# Substitutions in a nanobody against an HxlR family transcriptional regulator

The nanobody covers a compact surface of its target, an HxlR family transcriptional regulator. Proline, leucine, alanine and serine sit at the start of a helix, beside strands and a loop that offer small polar side chains.

Target sequence: MYERKIPLPVECGLHLTKEVLDGKWKATLLNVISVDIKRPSEIFRTLPGATKRVLNAQLRELENHGIITRKIYHQLPPKVEYSLTPLGASLMPIIDAMNHWGNTNREYLQKVIAPDGYKQGTPNGVLSNRRLNGRSNKL

Starting nanobody: EVQLVESGGGLVQPGGSLTLSCAASGFSVSSAHMAWYRQAPGKKRELVAYINDGSETIYMKSVKGRFTISRDNAKNSVYLQMNSLRAEDTAVYYCAAYDLKSKEEYWGQGTLVTVSS

The two are predicted to dock like this:
């Protein structure tokens, strides 16, 4: 009878990276902050498919992991801005590669992930949250 | 009163070398993540090289093998050795720090590197 040996997941580099990026919006949040969208209100407007509570929770996790930092400007009203730490900036090539791969394979991936109909340019004009990645929205 | 003071920038021919220095005061580089960034005209600021509070380093792809970041804890300083310089390396180079104790980020004023024949 085999006893299941669970490898120590935090020793594997892939698992450590996955833990840092674990959250529906974390990779997208990093992409948004990397293009100098720093204020929470501006960040939230780029991600209308997510609640402010969920986005704030994921920003806090990124901050606790040392990937982003928060600066509070002591003025009236107080202003908060996020930016990448050096560690966070060093993670961005991985985020960019993920974005590039997704965009390169967009048509295929849209078919297999949402076969029932991801609709571009529908008359109602509502964009799906599938367009929240900065690469698909960039000039 | 935290300061990061870069020096060593200048004009250099393609294929040449420069050493950038960053002297830190008001915090210890031994307890910080240190980095060099650069910004060319009309481009976004980009990470060039990173060193953690130990000795692990990460380089952007286009400079790997040509540039070396190092830290001297005794001098409270960080260096960027730049070899085999190319025209596309022309930029203002910034020293940056994330102090693990204070959780504050700090930036230098920048030093210009021009690679031109």

Structures and binding effects alike are computed rather than measured, with a model scoring each interface. Numbering is sequential along each chain and follows no antibody scheme.

At the start, binder H33 and A35 in CDR1 rest on target L87 and P86, respectively. In CDR2, binder Y50 covers both target residues, and I58 meets target S90. Framework residues Y37 and L47 lie against target A89, with L47 also reaching S90. In CDR3, binder Y98 covers target T85 and P86, while E105 contacts target T69 and S83. All substitutions are in the binder.

## Trial 1: H33→D/I58→L/K103→R

What follows from an acid at 33, an isomer of isoleucine at 58 and a different base at 103?

Result: The variant is predicted to bind far worse than the start. Originally, binder H33 meets target L87, I58 meets target S90, and K103 grazes target T69. The variant cannot be placed reliably. Aspartate may be a poor partner for leucine, but its effect is not isolated.

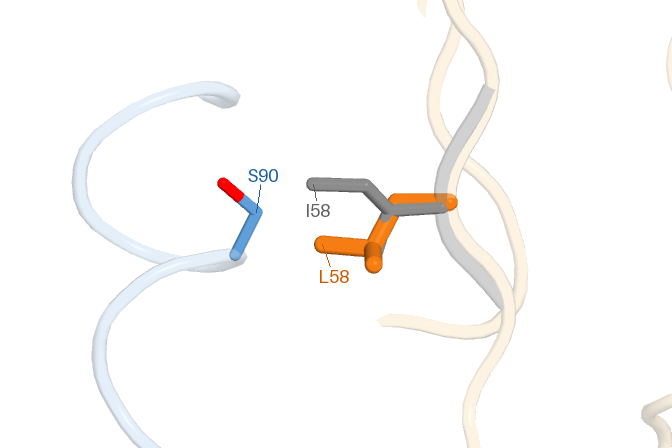
I58→L near target S90, overlaid on the earlier pose, with the old side chain gray, the new one orange and the target blue. Only one of the repeated predictions is pictured each time, with dashes for its possible hydrogen bonds; only those that persist from model to model count as bonds in the text.

## Trial 2: E105→D

Does length matter at 105 when the charge stays the same?

Result: Aspartate comes out far behind in the prediction. Binder E105 lies against target T69 and hydrogen-bonds to target S83, whereas the variant has no dependable pose. One methylene shorter, aspartate may lose both reach and nonpolar contact.

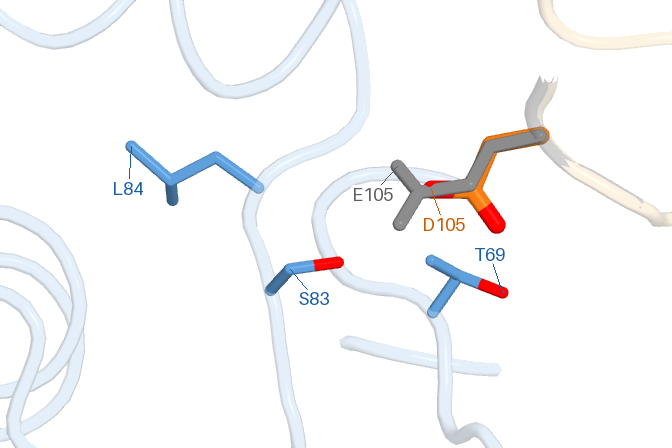
E105→D overlaid on the earlier pose, with target T69, S83 and L84.

## Trial 3: H33→N/Y50→L/E105→R

What happens when two rings are replaced and a charge is reversed?

Result: This combination is far inferior by the score. The binder's rings originally cover target P86 and L87, and its glutamate bonds to target S83. With the new placement uncertain, lost packing and reversed charge are both possible causes.

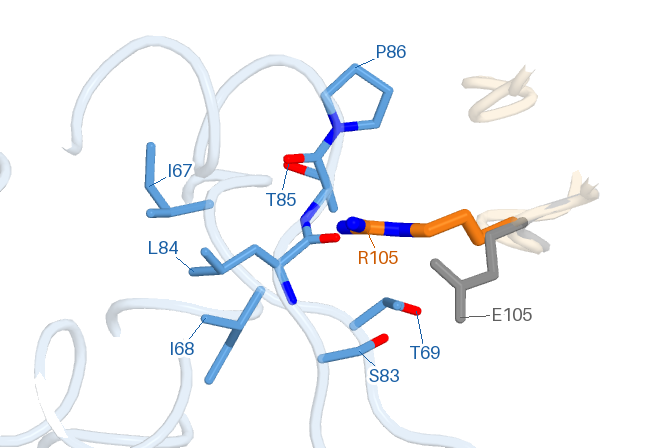
E105→R overlaid on the earlier pose, near target T69, S83 and P86.

## Trial 4: H33→L/Y50→F/K103→N

How does the binder fare with less polar residues at 33 and 50 and no charge at 103?

Result: It is predicted to bind much worse. Binder H33 and Y50 share target L87 beforehand, while K103 only brushes target T69; afterward, no trustworthy arrangement emerges. Greater hydrophobicity around a target leucine is apparently no guarantee of fit.

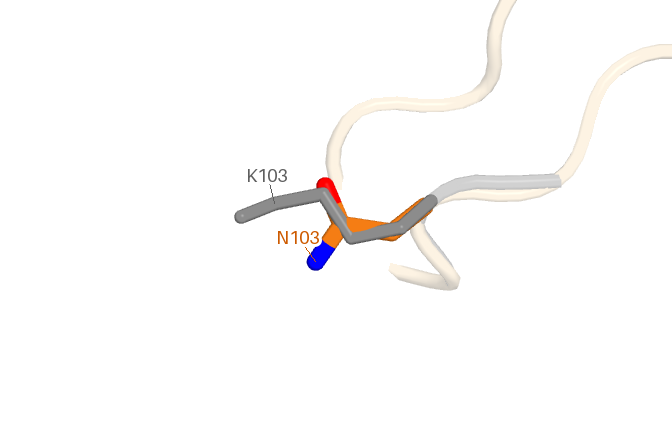
K103→N overlaid on the earlier pose, with no target residue close enough to draw.

## Trial 5: A35→R

What does a long, charged side chain do in place of a methyl group?

Result: The prediction puts arginine far behind. Binder A35 sits against target P86, and the variant finds no convincing pose. Arginine probably crowds this spot and brings charge against a nonpolar ring.

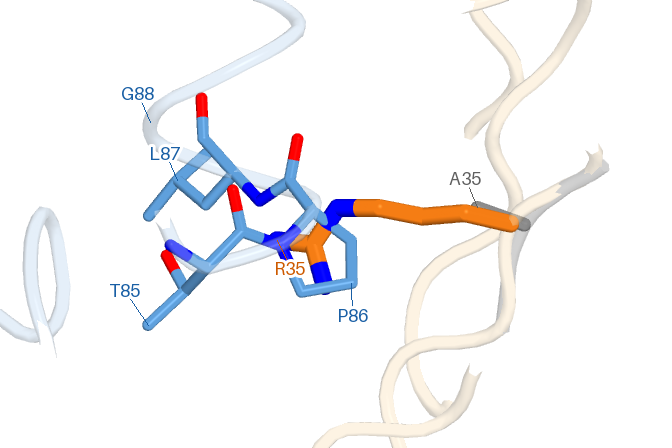
A35→R overlaid on the earlier pose, with target T85, P86, L87 and G88.

## Trial 6: H33→M

How does flexible methionine compare with histidine?

Result: Methionine is inferior by the score. Binder H33 leans on target L87, but the contacts of M33 are uncertain. Histidine's flat shape or polarity may matter here.

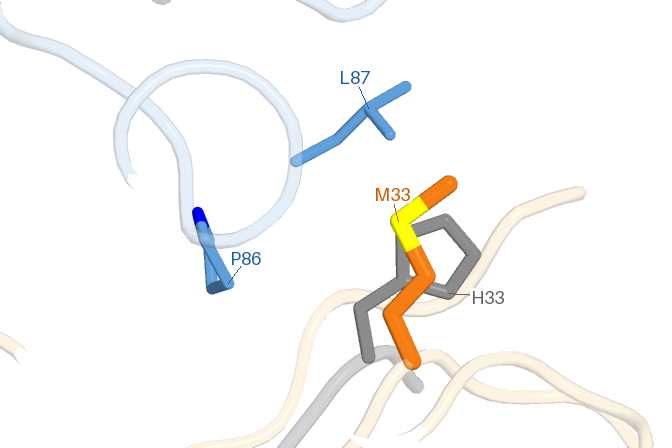
H33→M with target P86 and L87.

## Trial 7: D53→E

What comes of lengthening an acid in CDR2?

Result: Glutamate comes out ahead in the prediction, and this variant replaces the start as the best design so far. Neither binder D53 nor E53 touches the target consistently, so the contacts do not explain the gain.

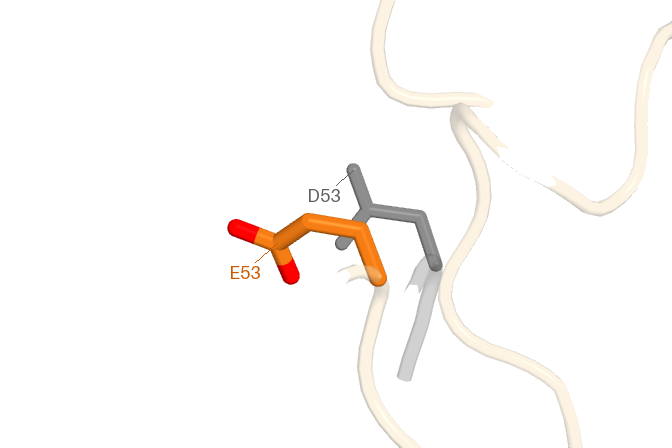
D53→E, with no target residue close enough to draw.

## Trial 8: I58→V/A97→Y/Y98→R

What if position 58 shrinks, 97 gains a ring and 98 trades its ring for a charge?

Result: Predicted binding is far worse than for the best design so far. There, binder I58 meets target S90, A97 skims target P86, and Y98 covers target T85 and P86. The variant has no reliable placement. Crowding near the proline is plausible, though no single substitution can be blamed.

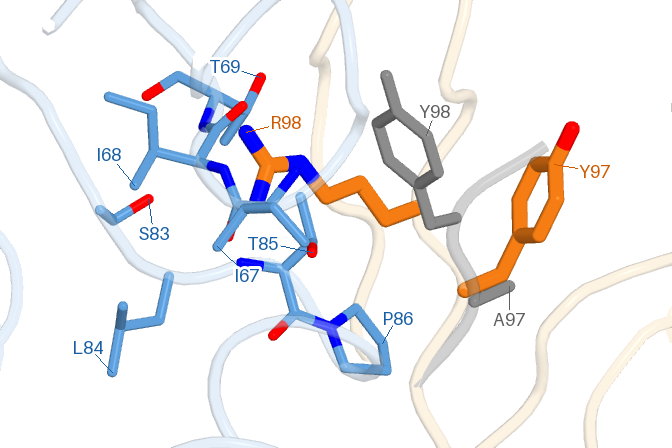
A97→Y/Y98→R overlaid on the earlier pose, near target T69, T85 and P86.

## Trial 9: H33→I

How does a branched hydrocarbon serve at 33?

Result: By the score, isoleucine is far inferior. The contact between binder H33 and target L87 gives way to an uncertain pose. Together with methionine, this suggests that hydrophobicity alone cannot replace histidine.

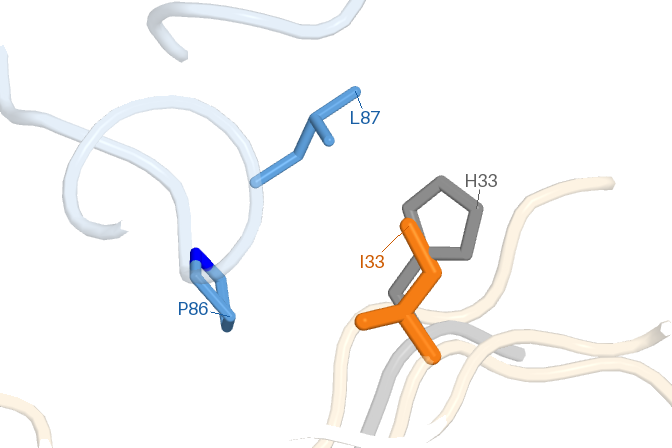
H33→I with target P86 and L87.

## Trial 10: H33→D/Y50→F/Y98→H

What is the effect of an acid at 33 with different rings at 50 and 98?

Result: The variant comes out far behind in the prediction. The three original binder residues together cover target T85, P86 and L87; their replacements cannot be located with confidence. Keeping aromatic rings at 50 and 98 is not enough in this combination.

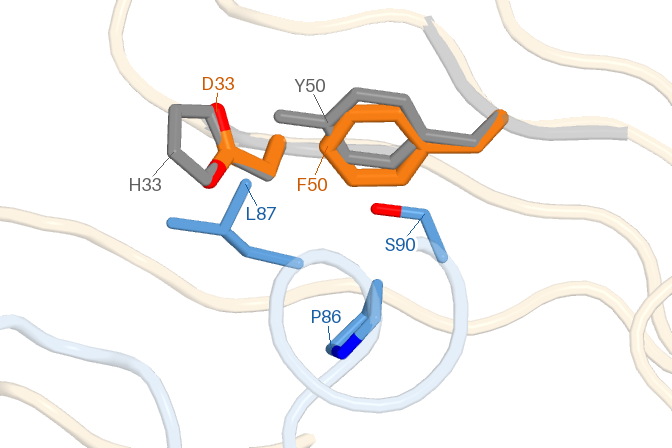
H33→D/Y50→F overlaid on the earlier pose, with target P86, L87 and S90.

## Trial 11: S28→T/M34→L/E56→G

How do two conservative CDR1 substitutions combine with a glycine in CDR2?

Result: The variant is predicted to bind better, and all three substitutions join E53 in the best design so far. None of these positions holds a steady target contact before or after. An indirect effect on loop shape is possible, but the contacts offer no explanation and the credit cannot be divided.

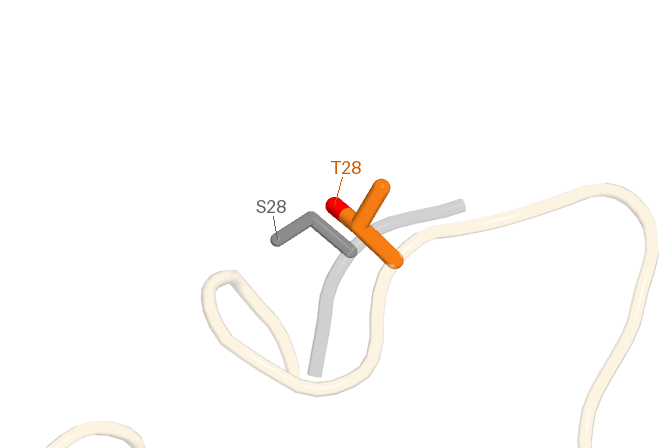
S28→T, with no target residue close enough to draw.

## Trial 12: Y98→I

What changes when position 98 becomes aliphatic?

Result: Isoleucine is predicted to bind far worse. Binder I98 still touches target T85 and P86, as Y98 does, so the identity of the partners does not explain the loss. Tyrosine's broad face may fit the proline better, as aromatic rings often do.

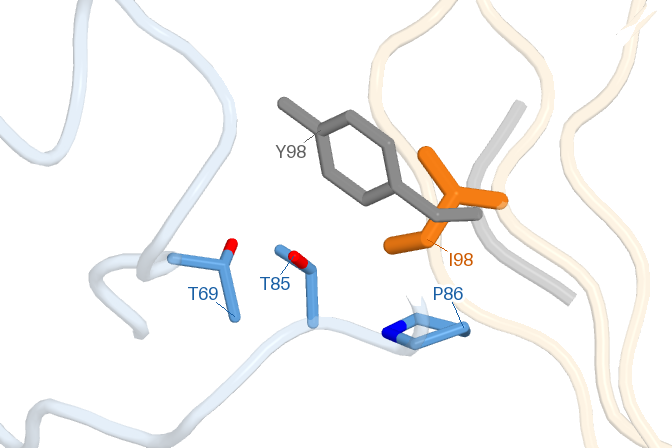
Y98→I with target T69, T85 and P86.

## Trial 13: I58→R

How does arginine compare with isoleucine at 58?

Result: It is greatly inferior by the score. Binder I58 rests on target S90, while the variant lacks a credible pose. Although arginine can hydrogen-bond to serine, its length and charge may be hard to accommodate against this helix.

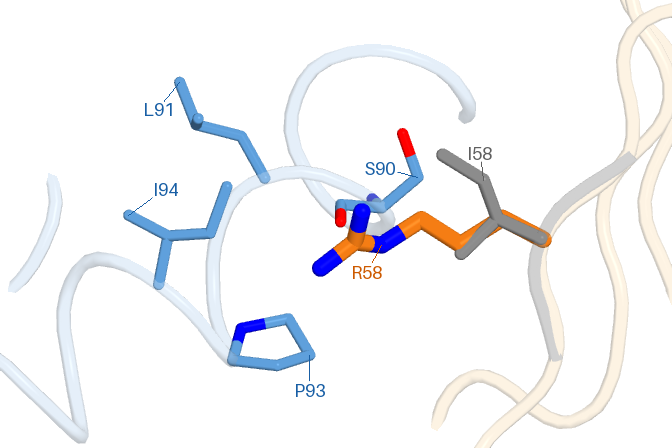
I58→R overlaid on the earlier pose, with target S90, L91, P93 and I94.

## Trial 14: E105→L

What happens when the acid at 105 becomes a hydrocarbon?

Result: Leucine is superior by the score and is carried into the best design so far. Just before this substitution, binder E105 only grazes target T69 and S83 through P86, without the hydrogen bond seen at the start. L105 settles against target T69 and P86. The threonine methyl and proline ring probably suit a nonpolar partner, which also fits aspartate's poor showing.

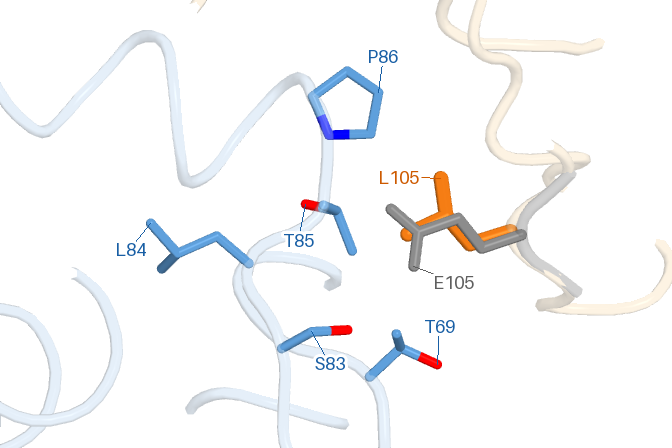
E105→L with target T69, S83, L84, T85 and P86.

## Trial 15: Y50→L/I58→T/L105→H

What do leucine at 50 and more polar residues at 58 and 105 produce?

Result: Together they come out far behind in the prediction. Binder L50 keeps target P86 and L87 but loses S90, which Y50 by now reaches. Binder T58 retains target S90, H105 keeps target P86 while trading T69 for T85, and binder Y37 gains target P86. Poorer nonpolar packing may be responsible, though the three effects cannot be separated.

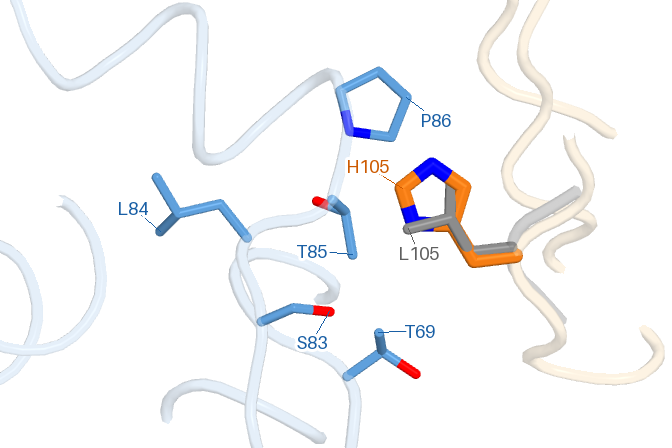
L105→H with target T69, S83, L84, T85 and P86.

## Trial 16: H33→M/I58→T/Y98→L

How do nonaromatic residues at 33 and 98 combine with threonine at 58?

Result: The variant is predicted to bind much worse. The original residues span target T85, P86, L87 and S90, whereas the new complex is uncertain. The loss agrees with the single substitutions that remove either ring.

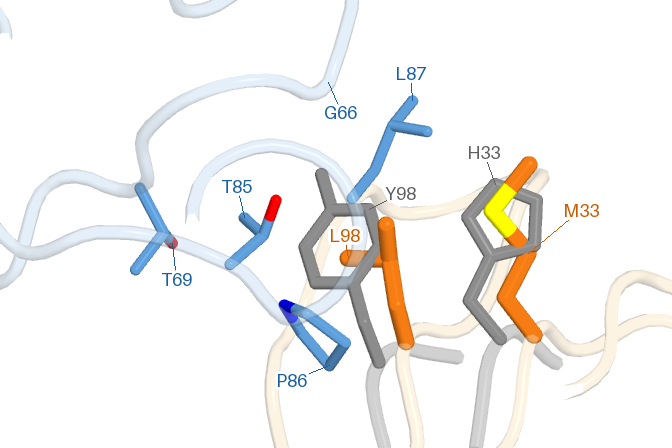
H33→M/Y98→L with target G66, T69, T85, P86 and L87.

## The final design: S28→T/M34→L/D53→E/E56→G/E105→L

The overall best is the design from trial 14. It is predicted to bind far better than the start, and its interface is modelled with confidence.

Final sequence: EVQLVESGGGLVQPGGSLTLSCAASGFTVSSAHLAWYRQAPGKKRELVAYINEGSGTIYMKSVKGRFTISRDNAKNSVYLQMNSLRAEDTAVYYCAAYDLKSKELYWGQGTLVTVSS

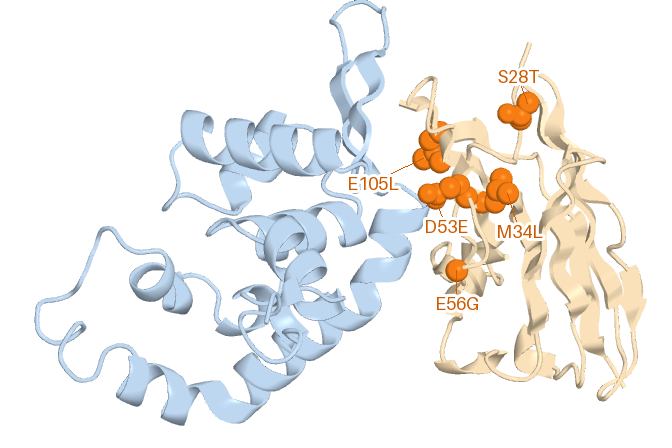
The final complex, with the target pale blue, the binder pale orange and side chains that differ from the start as orange spheres.

## What this target wants from a binder

The predictions favor rings around target T85, P86 and L87: histidine at binder position 33 and tyrosines at 50 and 98. Single substitutions support H33 and Y98, while Y50 is tested only in combinations. They also favor small alanine at binder 35 against target P86, isoleucine at 58 against target S90, and leucine at 105 across target T69 and P86. Binder Y37 and L47 cover target A89, but no alternatives are tested. Away from direct contact, the predictions prefer binder E53 and, as a group, T28, L34 and G56.

They argue against arginine at binder 35 or 58, aspartate at 105, and aliphatic replacements for the rings at 33 and 98.